Side-chain replacements in a minibinder against a Marinomonas YqcC family protein

The target, a YqcC family protein from Marinomonas: METYHKLADLLLELETVLRKMDLWEMEVPTKEDLLSQEPFCIDTLSFLQWLKFILLPNFKMMIEQSVPLPTQCNISPMAEEYFTGETWKHRQVNSIIQSIKDIDELLSSTDNV

The starting design, a 65-residue minibinder: SEENRRFIRELEGGIERLKARAAKTKKEIKESADGGEKAALKKRYKKLNHIVRILKRVLRAARAQ

The binder laid two helices across a site made largely of loops. One target loop offered hydrophobic Pro39, Phe40 and Ile42 between acidic Glu38 and Asp43. Another supplied Pro70, Thr71, Gln72 and Asn74, and a helix added Pro77, Met78 and Glu81.

All structures and changes in binding were computed, and none was checked by experiment. Each mutant was made from, and compared with, the working design, meaning the best one so far. Replaced residues always belong to the binder.

1. Arg17Tyr and Lys47Gln replaced a helix 1 arginine salt-bridged to target Glu38 and a helix 2 lysine that grazed target Asp43. The pair was predicted to be strongly deleterious. No reliable pose emerged. Losing the charge pair was a plausible cause, although neither replacement was tested alone.

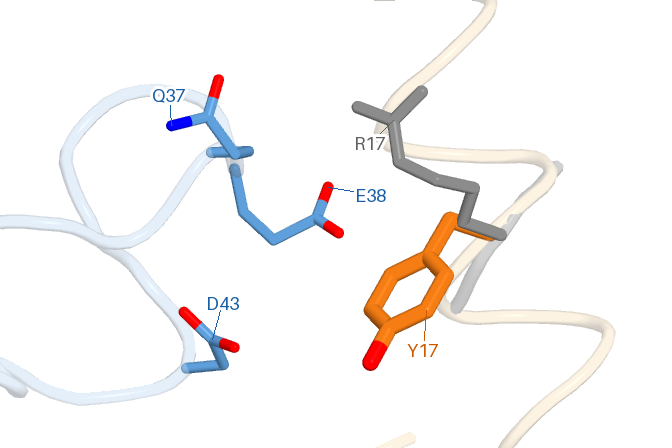
Arg17Tyr overlaid on the earlier pose near target Gln37, Glu38 and Asp43, with the old side chain gray, the new one orange and target residues blue. Throughout, dashed lines are the polar contacts of just the one model drawn; the description keeps to bonds found in a majority of the models.

2. Asn4Gly and Leu18Glu both fell in helix 1, where Asn4 rested against target Gln72 and Leu18 brushed target Glu38, Ile42 and Asp43. This mutant came out far behind in the prediction and could not be placed with confidence. A carboxylate beside the target's acids may have been repelled, and glycine may have loosened the helix.

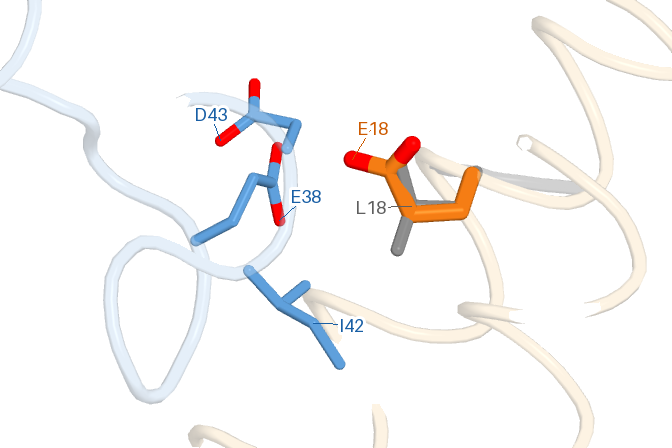
Leu18Glu overlaid on the earlier pose, with target Glu38, Ile42 and Asp43.

3. Leu55Ile and Val58Leu altered helix 2, where Leu55 lay against target Pro39 and Ile42, and Val58 against target Pro77 and Met78. Together they were predicted to weaken binding greatly. The binder adopted a different pose, with Ile55 on target Phe40 and Leu58 on target Phe59, Met62 and Pro70. Both positions stayed hydrophobic, so the original fit probably depended on shape.

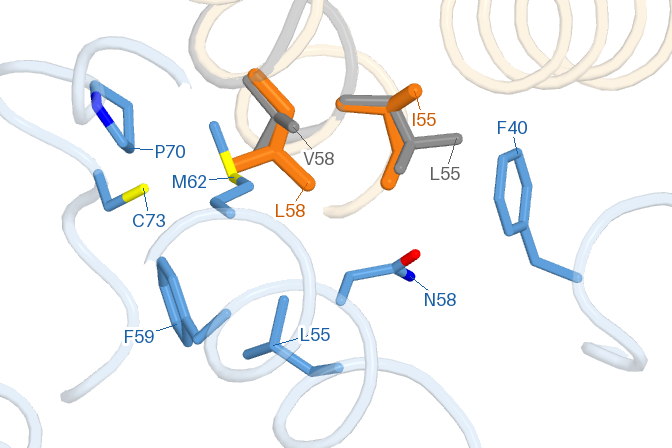
Val58Leu and Leu55Ile, with the old binder overlaid on the mutant's pose near target Phe40, Phe59, Met62 and Pro70.

4. Leu55Trp enlarged the side chain that met target Pro39 and Ile42. It was predicted to destabilize the complex severely, and no dependable pose remained. The indole was probably too bulky for the space that leucine had filled.

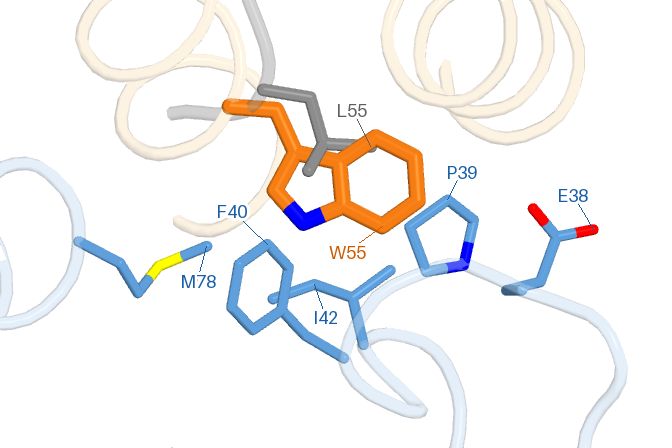
Leu55Trp among target Glu38, Pro39, Phe40, Ile42 and Met78.

5. Leu18Trp and Arg57Tyr put an aromatic ring on each helix. Leu18 had skimmed target Glu38, Ile42 and Asp43, while Arg57 lay along target Glu81 and formed a salt bridge with it. The prediction put this mutant far behind, with its placement uncertain. Crowding at position 18 or the missing charge at 57 could have been responsible.

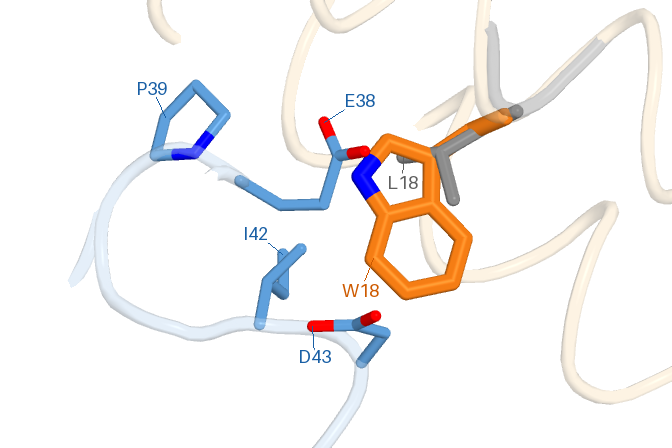
Leu18Trp overlaid on the earlier pose, with target Glu38, Pro39, Ile42 and Asp43.

6. Leu11His and Ala62Leu changed a helix 1 leucine seated on target Pro39 and a helix 2 alanine just reaching target Asn74. They were predicted to diminish binding sharply. No trustworthy pose was available to inspect, but histidine may have been too polar for the proline contact, or leucine ill suited to the asparagine's amide.

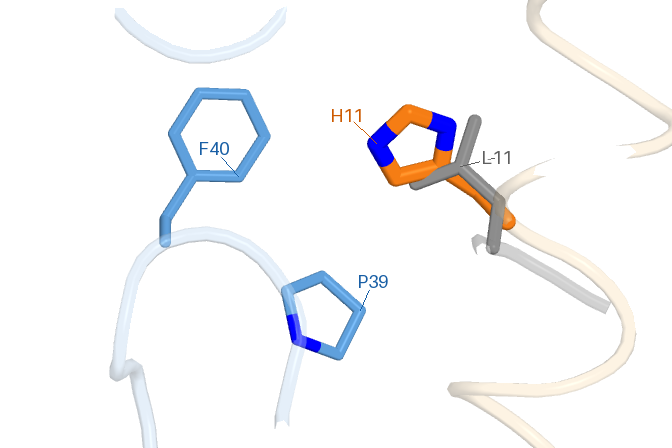
Leu11His beside target Pro39 and Phe40.

7. Leu55Glu put an acid in place of the leucine touching target Pro39 and Ile42. The replacement was predicted to be highly deleterious and left no convincing pose. Burying a charge against nonpolar side chains is costly, which likely explained the result.

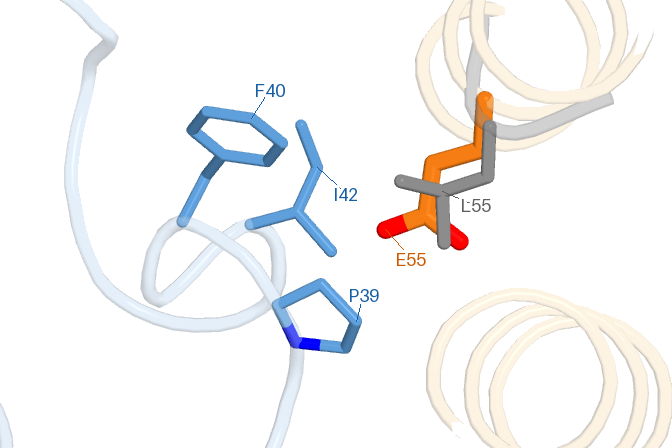
Leu55Glu with target Pro39, Phe40 and Ile42.

8. Arg21Tyr replaced the helix 1 arginine that formed a salt bridge with target Asp43. On its own it was predicted to weaken binding greatly, and the binder could not be positioned reliably. Tyrosine cannot supply a positive charge, which suggested that this bridge helped anchor the binder.

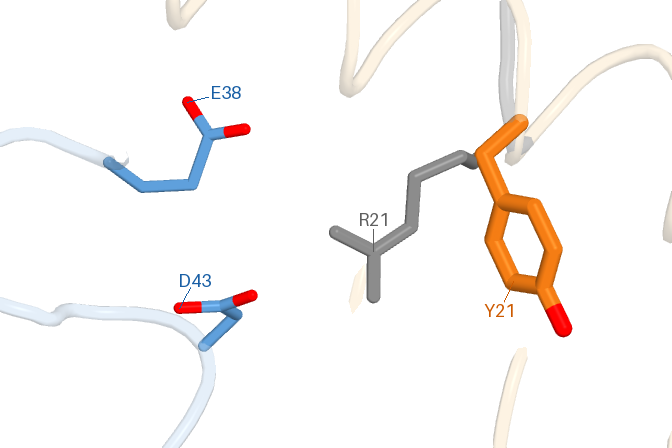
Arg21Tyr overlaid on the earlier pose, with target Glu38 and Asp43.

9. Lys47Arg exchanged one basic residue for another where the lysine grazed target Asp43. It was predicted to be neutral and was not kept. Arg47 hydrogen-bonded to the backbone of target Ile42, while binder Asn4 lost its packing against target Gln72, so gain and loss may have cancelled.

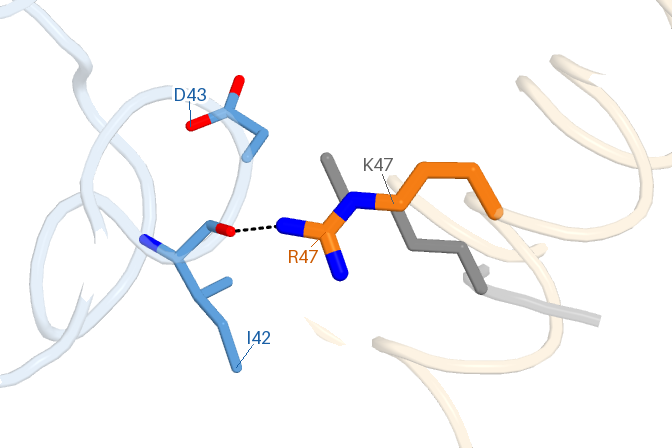
Lys47Arg beside target Ile42 and Asp43.

10. Ala62Asn introduced an amide where alanine had only just reached target Asn74. This mutant came out ahead in the prediction and became the working design. Asn62 both nestled against target Asn74 and hydrogen-bonded to it. A somewhat longer, polar side chain apparently suited this edge of the site, since amides can both donate and accept hydrogen bonds.

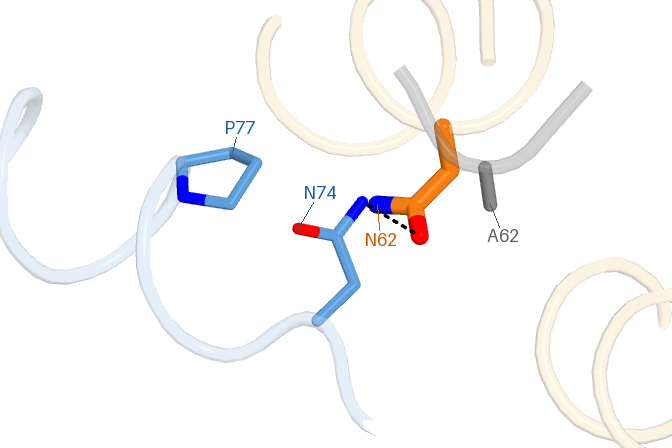
Ala62Asn with target Asn74 and Pro77.

11. Gly13Asn and Lys47Arg came together. In the working design, Gly13 of helix 1 had no persistent target contact, and Lys47 hydrogen-bonded to the backbone of target Asp43. The pair was predicted to be neutral and was not carried forward. Asn13 found no steady partner, and Arg47 only brushed target Ile42 and Asp43. Binder Arg21 gained a salt bridge to target Glu38, and binder Gln65 a hydrogen bond to target Asn74, perhaps offsetting the lost backbone bond.

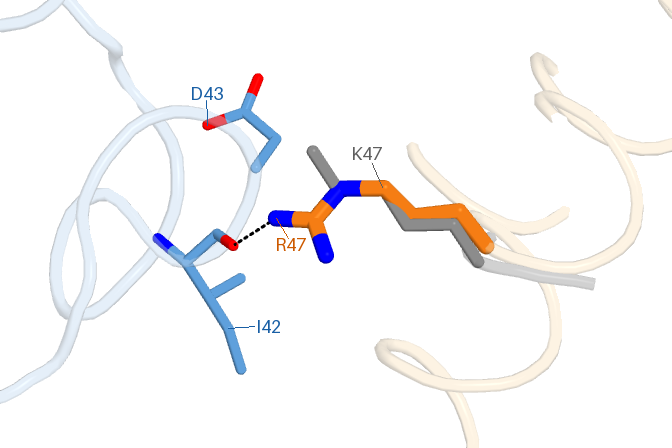
Lys47Arg near target Ile42 and Asp43.

12. Leu11Phe put a ring in place of the leucine resting on target Pro39. It was predicted to destabilize the complex greatly. The pose shifted, with Phe11 against target Phe59, Pro70, Cys73 and Ile75, and binder Glu3 lost its hydrogen bonding and packing with target Thr71. The larger side chain seemed to favor another hydrophobic patch at the expense of the original fit.

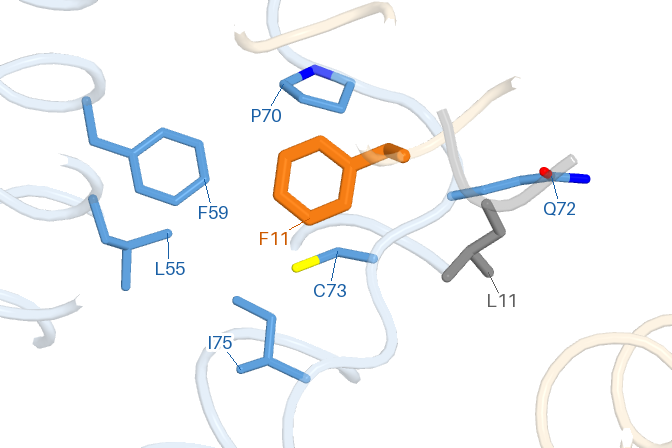
Leu11Phe, with the old binder overlaid on the mutant's pose near target Phe59, Pro70, Cys73 and Ile75.

13. Asn4His and Gly14Ser changed helix 1 residues that made only glancing contact in the working design, Asn4 with target Gln72 and Gly14 with target Glu38 and Pro39. The pair was predicted to strengthen binding, and both joined Asn62 in the working design. His4 packed against target Gln72, while Ser14 hydrogen-bonded to target Glu38 and leaned on Pro39. Elsewhere, binder Gln65 gained a hydrogen bond to target Asn74, and binder Leu18 and Leu55 lost their packing against target Glu38 and Pro39, respectively. Serine may have filled a small gap and steadied the helix, but its contribution could not be separated from that of histidine.

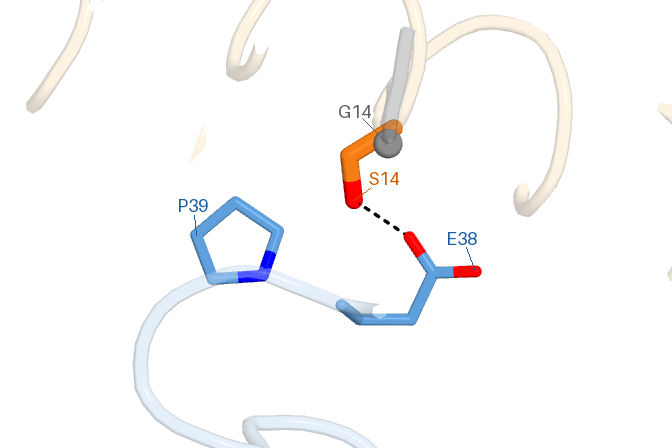
Gly14Ser beside target Glu38 and Pro39.

14. His50Leu replaced a helix 2 residue with no lasting target contact. The mutant came out behind in the prediction. Leu50 made no steady contact either, yet distant binder Glu3 lost its hydrogen bonds to the backbone of target Thr71 and Gln72. The local contacts did not explain this result.

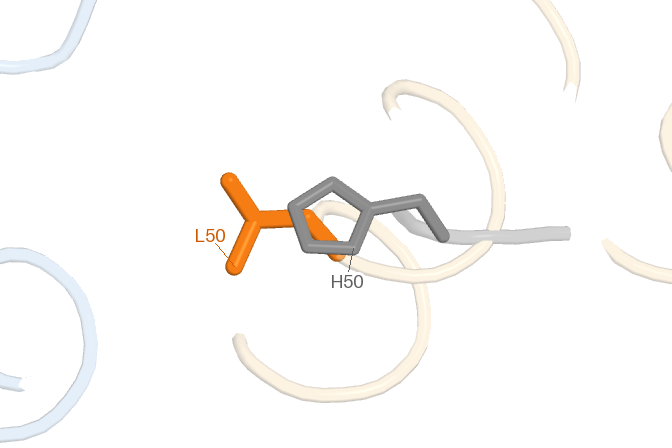
His50Leu, with no target residue close enough to be drawn.

15. Lys47Trp removed the lysine that hydrogen-bonded to the backbone of target Asp43. It was predicted to diminish binding. Trp47 lay against that aspartate without the bond, probably a poor exchange for a flexible, positive side chain beside an acidic loop.

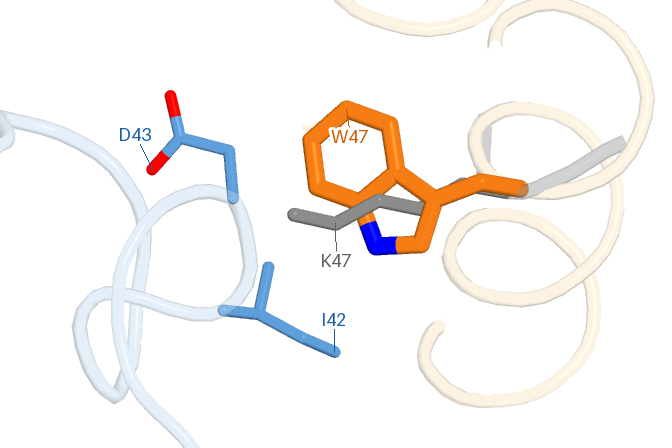
Lys47Trp with target Ile42 and Asp43.

16. Lys47Gln and Val58Tyr changed the same lysine, bonded to the backbone of target Asp43, and the valine seated on target Pro77 and Met78. The combination was predicted to be strongly deleterious. In a shifted pose, Gln47 had no steady partner and Tyr58 met target Phe40 and Met78. Binder Phe7 reached target Pro39, and binder His50 engaged target Tyr82 and the Glu81 backbone, but binder Glu3 lost its hydrogen bonds to target Thr71 and Gln72. The bulky tyrosine may have displaced the binder, though it was not tested alone.

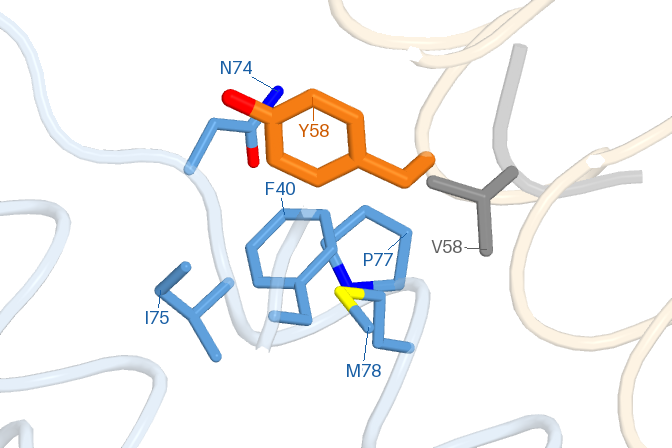
Val58Tyr among target Phe40, Asn74, Ile75, Pro77 and Met78.

17. Leu11Gly and Ser14Thr altered residues that both touched target Pro39, the serine also hydrogen-bonding to target Glu38. This mutant fell far behind in the prediction and gave no credible pose. Glycine removed a hydrophobic side chain and threonine added a branch close to the target loop, and either could have spoiled the fit.

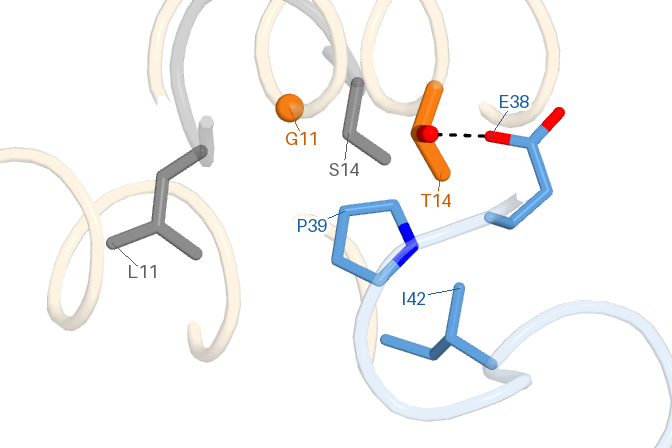
Ser14Thr and Leu11Gly with target Glu38, Pro39 and Ile42.

18. Glu10Asp shortened a helix 1 residue that skimmed target Pro39, and Leu55Ile reshaped the leucine lying on target Ile42. They were predicted to weaken binding. Both new residues kept those contacts, and binder Leu18 regained its packing against target Glu38, so the contacts offered no clear explanation. The lower helix propensity of aspartate and isoleucine may have contributed.

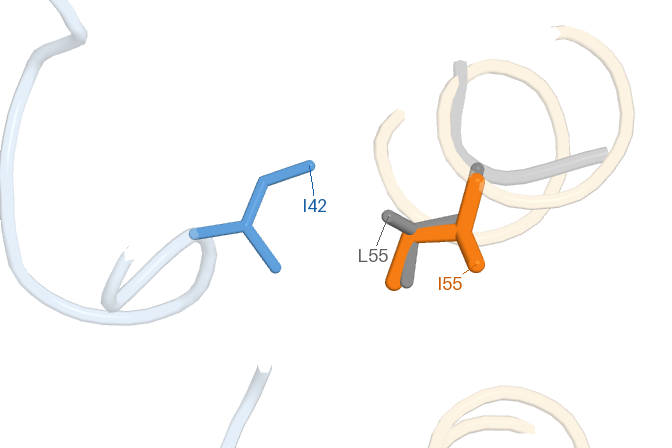
Leu55Ile beside target Ile42.

19. Ser14Lys and Ile51Leu replaced the serine engaging target Glu38 and Pro39 and a helix 2 isoleucine set against target Ile42 and Asp43. The pair was predicted to destabilize the complex severely, leaving the pose undetermined. Lysine may have been too long despite its complementary charge, or leucine may have fitted less closely than isoleucine.

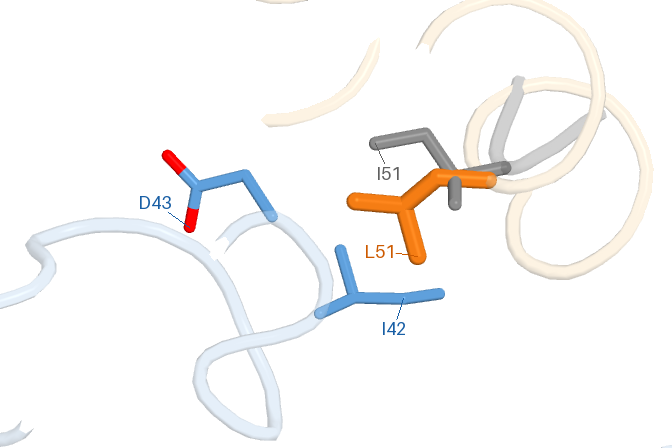
Ile51Leu overlaid on the earlier pose, with target Ile42 and Asp43.

The best design overall was mutant 13, carrying Asn4His, Gly14Ser and Ala62Asn. It came out far ahead of the starting design in the prediction, with a confidently modelled interface.

Its sequence: SEEHRRFIRELEGSIERLKARAAKTKKEIKESADGGEKAALKKRYKKLNHIVRILKRVLRANRAQ

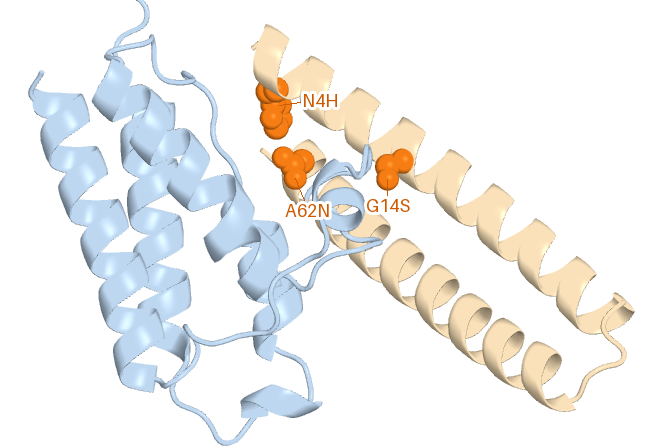
The final complex, with the target pale blue, the binder pale orange and the side chains that differ from the start as orange spheres.

The predictions favored a closely fitted hydrophobic center. Binder Phe7 and Leu11 covered target Phe40 and Pro39, binder Ile51, Ile54 and Leu55 gathered around target Ile42, and binder Val58 and Ala61 met target Pro77. Leucine was preferred over every alternative tried at 11 and 55. Both mutants with a larger residue at 58 fared much worse, although each carried a second replacement.

Around that center, the predictions favored basic binder residues facing the target's acids: Arg17 at Glu38, Arg21 at Asp43 and Arg57 at Glu81, with either lysine or arginine at 47. Among those salt bridges, only that of Arg21 was probed alone. Polar binder residues completed the interface, with Asn62 and Gln65 at target Asn74, Glu3 at target Thr71 and Gln72, and the jointly introduced His4 and Ser14 at target Gln72 and Glu38. The predictions argued against adding bulk or charge to the center and against trading basic residues for aromatic ones. They favored modest polar side chains where a hydrogen-bonding partner lay just within reach.